Substitutions in a minibinder directed at ubiquitin-conjugating enzyme E2 W

Target, ubiquitin-conjugating enzyme E2 W: MSDAATRRLMKELAQLKSEAPEGLLVDNTSTSNDLKQWKIGVVGAEGTLYAGEVFMLQFTFGPQYPFNSPEVMFVGETIPAHPHIYSNGHICLSILSDDWTPALSVQSVCLSILSMLSSSKEKKHPIDDAIYVRTCSKNPSKTRWWFHDDSV

Starting minibinder, 77 residues: QRIIRLKKTARIAAKRFLRYKIRQAEKRVAAGKASKQDRRDLRSHRRLLRALEKGEKEFPQKALENNGLRGLIKGAQ

The two are predicted to dock like this:
Amino acid sequence: MSDAATRRLMKELAQLKSEAPEGLLVDNTSTSNDLKQWKIGVVGAEGTLYAGEVFMLQFTFGPQYPFNSPEVMFVGETIPAHPHIYSNGHICLSILSDDWTPALSVQSVCLSILSMLSSSKEKKHPIDDAIYVRTCSKNPSKTRWWFHDDSV
Amino acid sequence: QRIIRLKKTARIAAKRFLRYKIRQAEKRVAAGKASKQDRRDLRSHRRLLRALEKGEKEFPQKALENNGLRGLIKGAQ
């Protein structure tokens, strides 16, 4: 990972630990030693379908971060059931792919995902979940290729 | 120094997060990969989890922060 990416991630980690936005759980074991992988606890907000539930969100950073998006997915024993979250933890959210910009951060992504969870009216995985999970790439940035034109 | 009262949902979340952290540390111990810090963290997490399971609702802010639970403290930003 580049020196610039490392410096950016060290700054983001320090800020995330000191600010600790409500609903984000981070400690010294949340990041790998080389900063390439982060695991952050995300807590369902009160008044939502996910109140009090804790989900683990994994970030994987490449050498071009923050110019390239991180790979972001839910991991662990508890995957939220949500219309934009597959049962393997892959997330259908545009800022993780086409709408990524270097102005986004780990914190802003976490808060966007919390907002997505908070807005749901149902605990169901996407209707195509079984097919997606069986056929998808392990790389969550490929989540959209399932929507490519079938005429090819 | 400051004493924080956790709401019911925050106590539920704290227990879930601590159980996760304990499980991860136990895996490293079982694999022979636990650091000295891993063992200290494991003891701290277990102590806090036991207090929560006994029904304790108030904790020093430092204890919550040292266990990765600062994000459960409303208005701690």

The target site combined a nonpolar patch (L25, V43, V54 and M56) with loops bearing acidic residues (E22, D27 and E46). Binder helix 1 lay across the patch, and a loop near the binder's C terminus ran beside target residues S18 to L25. All structures and outcomes here were predicted by computation, with no experimental measurement behind them. Each variant was made from, and compared with, the best design so far.

(1) R23N with D41E was predicted to be neutral, and the starting design was retained. Binder position 23 made no persistent target contact with either side chain. In helix 2, binder D41 had grazed target T29, whereas E41 hydrogen-bonded to target N28 but approached the negative charge of target D27. The gain and the repulsion may have cancelled.

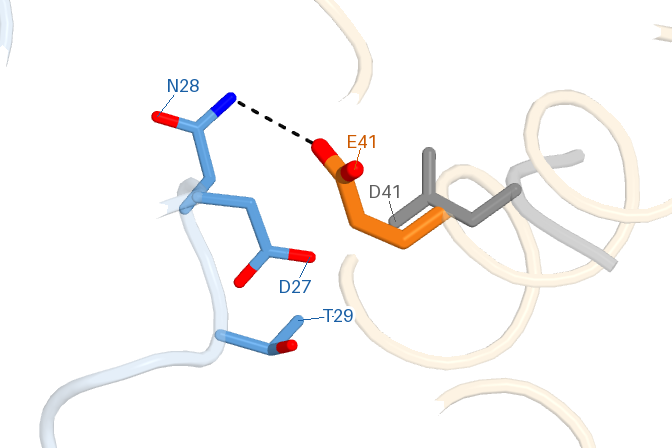
D41E beside target D27, N28 and T29, with the old side chain in gray, the new one in orange and target residues in blue. Here and below, any dashes link polar atoms that lie close in one sampled model; a bond that most other predictions lack is treated as absent in the text.

(2) T9H with F17V was far inferior by the score. In helix 1, binder T9 had hydrogen-bonded to target E46, and binder F17 had rested against target L25 and M56. The variant could not be placed reliably on the target. Valine probably lacked the reach of the aromatic ring, although either substitution could have been responsible.

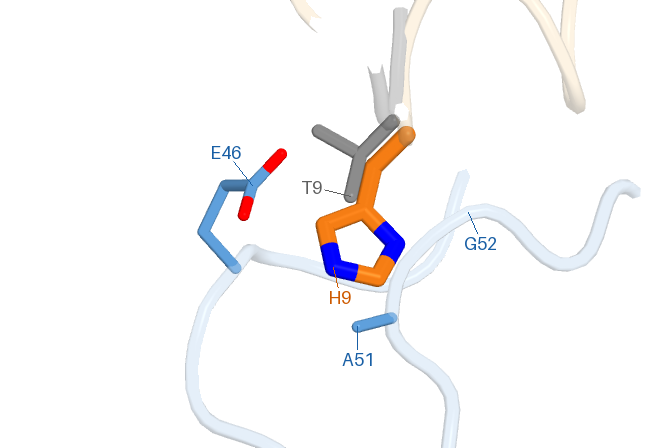
T9H with target E46, A51 and G52.

(3) The combination of F17L, Y20E and N67D was predicted to be strongly deleterious. Binder F17 and Y20 had both contacted target M56, while binder N67 had no lasting partner. No dependable complex emerged, plausibly because two aromatic rings were removed from a nonpolar surface and acidic groups were added near an already acidic site.

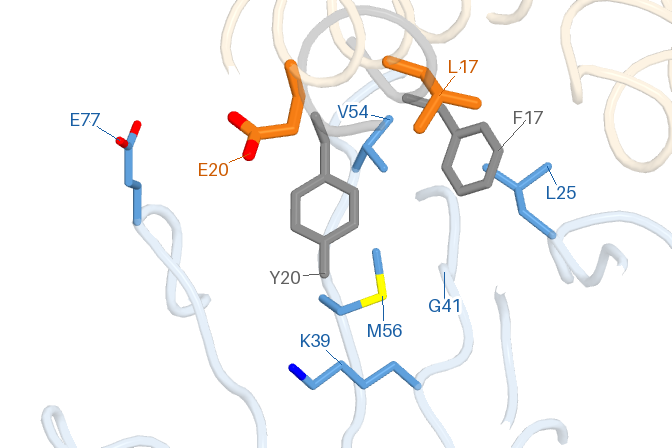
F17L and Y20E with target L25, K39, V54 and M56.

(4) K74A alone was inferior by the score. Binder K74 had lain against target E22, which alanine scarcely reached. The long, positive lysine presumably suited this acidic edge of the site, even though no salt bridge had been modelled.

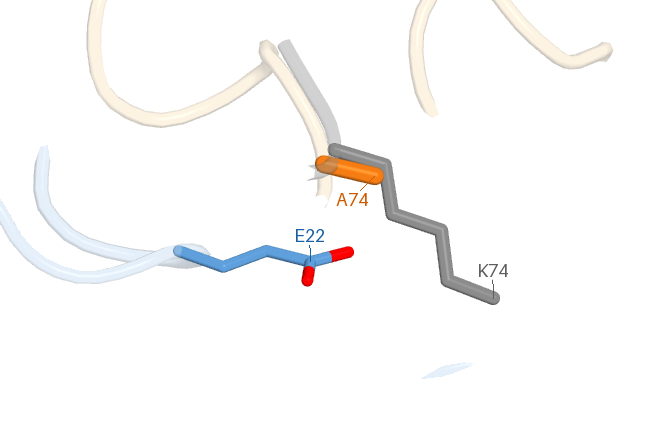
K74A with target E22.

(5) A variant carrying A13L, F17M and Q77L was markedly inferior by the score, and its placement was uncertain. Binder A13 had fitted against target V43 and G52, where leucine may have been too bulky, and methionine removed the flat ring of binder F17. Binder Q77 had made no stable contact. The individual effects were not separated.

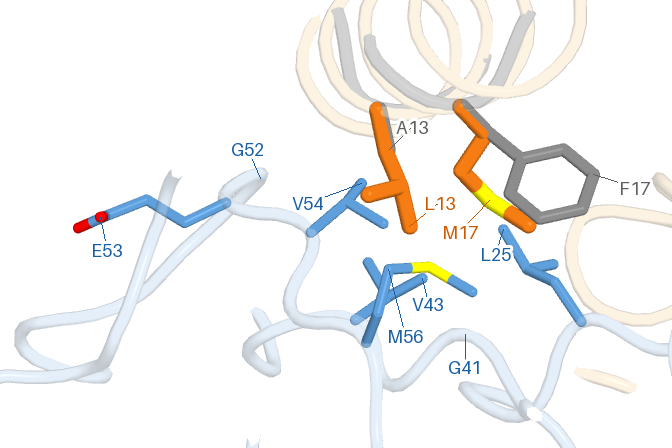
F17M and A13L, laid onto the earlier design's pose, with target L25, V43, G52 and M56.

(6) Together, K7S, L69Y and Q77R were predicted to be highly deleterious. Binder K7 had formed a salt bridge with target E46, which serine could not reproduce, and binder L69 had only brushed target L25. Loss of the charge pair or crowding by tyrosine may have contributed, but no trustworthy arrangement was obtained to show the new contacts.

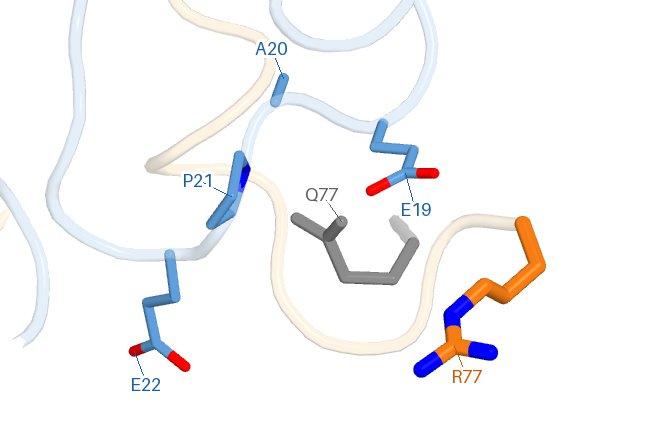
Q77R, superimposed on the earlier design's pose, with target E19, A20, P21 and E22.

(7) K7Q with R70L proved far inferior by the score, leaving the binding mode unresolved. The pair removed two positive loop side chains: binder K7, the partner of target E46, and binder R70, which had hydrogen-bonded to the backbone of target S18. A leucine side chain offered no such bond, and either loss could have mattered.

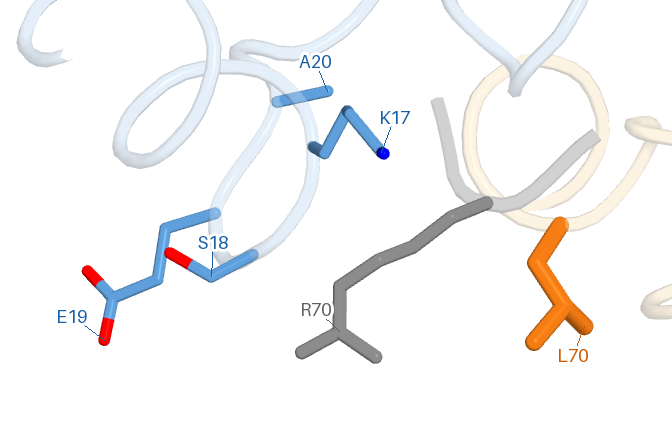
R70L with target K17, S18, E19 and A20.

(8) A25L with H45K was predicted to be beneficial, and both were carried forward. Binder L25 reached from helix 1 to target T29, which alanine had not engaged. In helix 2, binder K45 formed a salt bridge with target D27, which histidine had only skimmed. Binder F17 also gained contact with target G41, and binder K21 a hydrogen bond to target S30. Added surface and complementary charge were both plausible contributors.

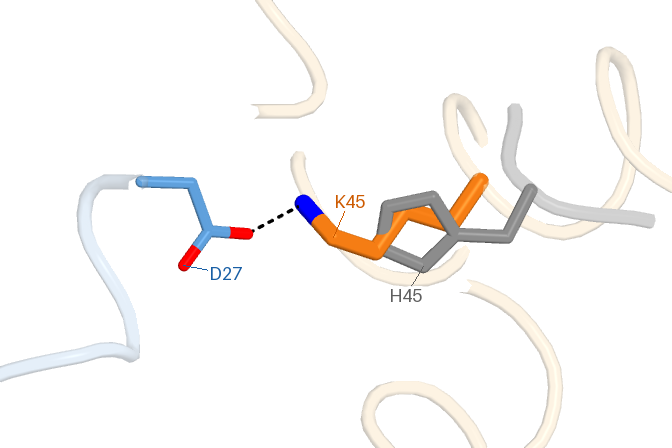
H45K with target D27.

(9) R16K, N67L and L72A gave a variant far inferior by the score to the new best design so far. Binder K16 stayed against target V54 but lacked arginine's hydrogen bond to the backbone of target G52. Binder A72 gave up most of leucine's contact with target L25 and V43, while position 67 remained peripheral. The backbone hydrogen bond between binder G71 and target G23 disappeared, as did contacts of binder K21 and L25 with target T29. New helix 1 contacts with target D27 and K39 apparently did not compensate.

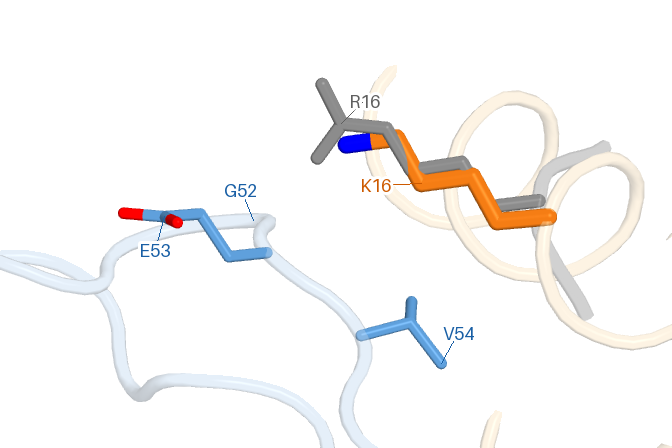
R16K with target G52, E53 and V54.

(10) For R16S with L72F, the prediction was strongly deleterious. Binder S16 still met target V54, and binder F72 still met target L25 and V43. As in variant 9, however, the hydrogen bonds to the backbone of target G52 and G23 were lost, suggesting that nonpolar contact alone was insufficient.

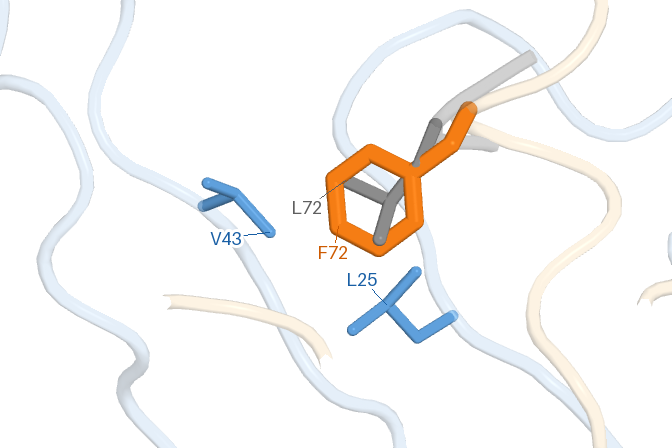
L72F with target L25 and V43.

(11) The single substitution G71H was far inferior by the score. Binder G71 had made a backbone-to-backbone hydrogen bond with target G23, and with histidine the complex was no longer well defined. Glycine probably permitted a close approach or a loop conformation that a large side chain prevented.

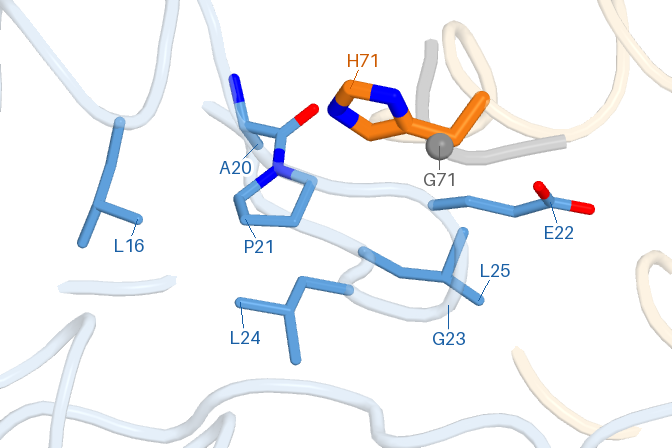
G71H with target L16 and the loop from A20 to L25.

(12) T9V with F17L was predicted to be severely deleterious and yielded no reliable binding geometry. Valine resembled binder T9 in shape but lacked a hydroxyl for bonding to target E46. Leucine replaced the ring that had spanned target L25, G41 and M56, so a polar and a nonpolar contact were altered at once.

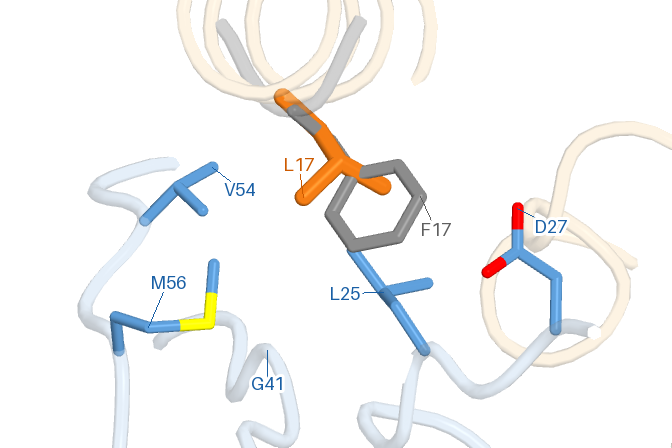
F17L with target L25, D27, G41, V54 and M56.

(13) The variant with K21L, Q24R and D41S was superior by the score and became the best design so far. Binder L21 lay against target D27, giving up lysine's salt bridge there and its hydrogen bonds to target T29 and S30. Binder R24 hydrogen-bonded to the backbone of target T29 but sat near the positive target K39, and binder S41 remained marginal. Target D27 also gained contact with binder F17 and a hydrogen bond from the backbone of binder G68. This rearrangement may have outweighed the lost polar contacts.

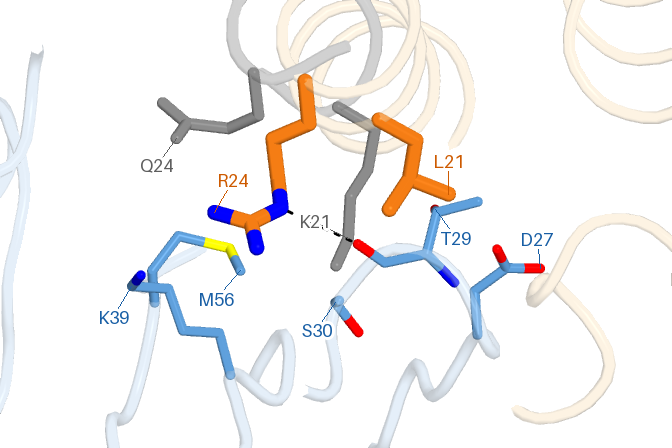
K21L and Q24R with target D27, T29, S30, K39 and M56.

(14) Combining T9K, F17V and G71L was predicted to be strongly deleterious, and the binder's position became uncertain. The replaced residues had engaged target E46, the nonpolar patch and target G23, respectively. Any attraction between the new lysine and target E46 seemed unable to offset a smaller residue at position 17 and a bulkier one at 71.

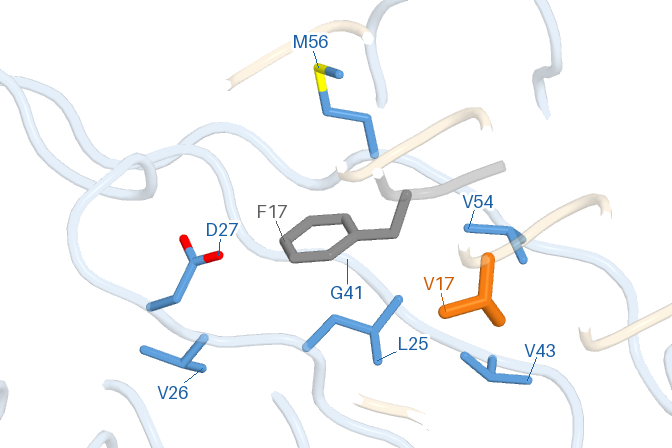
F17V with target L25, D27, G41, V43, V54 and M56.

(15) R24Q, a return to the starting residue, was superior by the score and was carried forward. Binder Q24 only grazed target T29, losing arginine's hydrogen bond, but it no longer placed a positive charge near target K39. Relief of that repulsion was the likely explanation. The result also implied that the gain in variant 13 came from K21L, D41S or both.

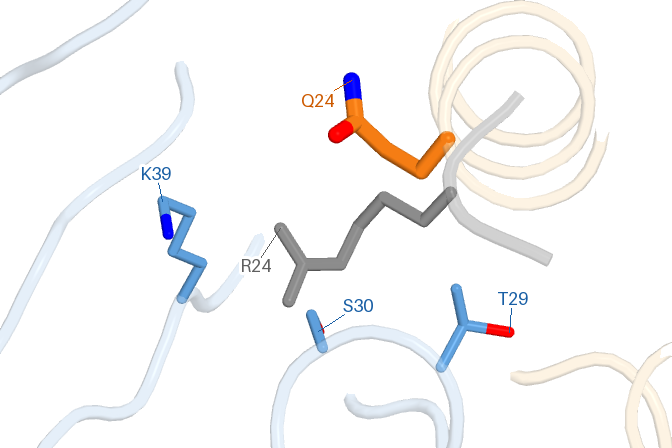
R24Q with target T29, S30 and K39.

(16) F17L on its own was far inferior by the score. Binder F17 had by then contacted target L25, D27, G41, V54 and M56, and the leucine variant could not be positioned with confidence. Hydrophobicity alone therefore appeared insufficient. A need for the broad ring would fit every variant with leucine, valine or methionine here.

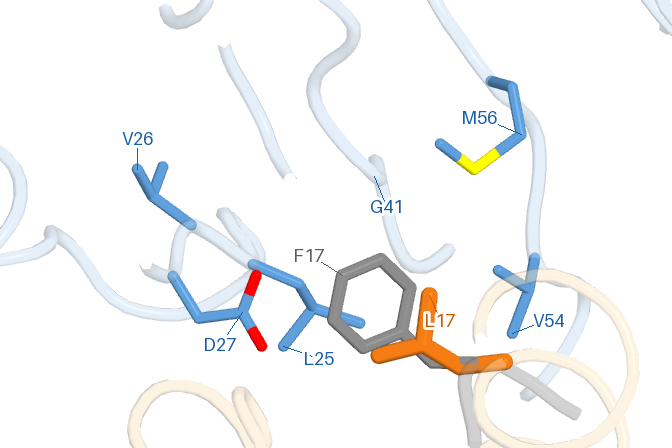
F17L with target L25, V26, D27, G41, V54 and M56.

(17) K45A with G68N was predicted to be highly deleterious, and no well-determined complex resulted. Both original residues had engaged target D27, binder K45 through a salt bridge and binder G68 through its backbone. Alanine removed the charge and asparagine may have distorted the loop, but neither was tested alone.

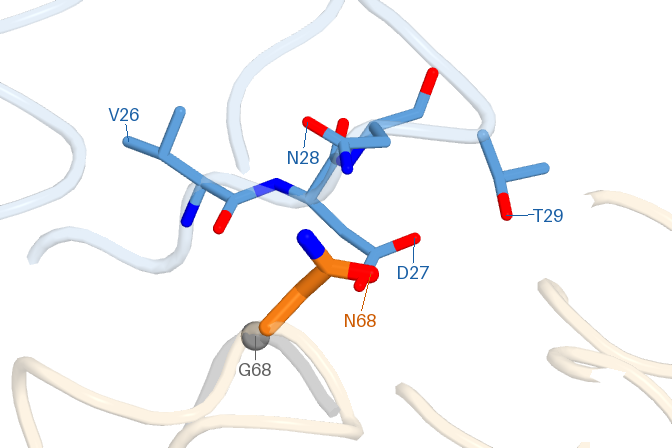
G68N, overlaid on the earlier design's pose, with target V26, D27, N28 and T29.

The best design overall was variant 15, which carried K21L, A25L, D41S and H45K. It was far superior by the score to the starting design, and its interface was predicted with confidence.

Final design: QRIIRLKKTARIAAKRFLRYLIRQLEKRVAAGKASKQDRRSLRSKRRLLRALEKGEKEFPQKALENNGLRGLIKGAQ

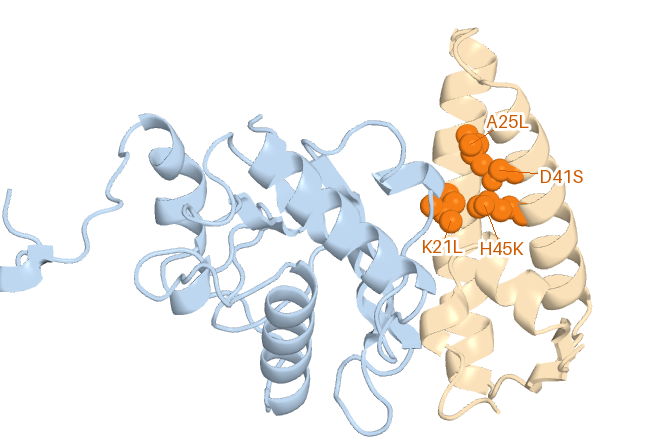
The whole final complex, with the target in pale blue, the binder in pale orange and side chains that differ from the start as orange spheres.

The predictions favored phenylalanine at binder position 17, covering the target's nonpolar patch, with binder A13, Y20 and L72 on the same surface. Around this core they favored hydrogen bonds from binder T9 to target E46, and from binder R16, R70 and G71 to the backbone of target G52, S18 and G23, respectively. Target D27 was best served by binder K45 and the backbone of binder G68, target T29 by leucines at binder positions 21 and 25, and target E22 by binder K74. Single substitutions argued against leucine at 17, histidine at 71, alanine at 74 and arginine at 24, where its charge approached target K39. The other preferences rested on modelled contacts and combined substitutions, and were less certain.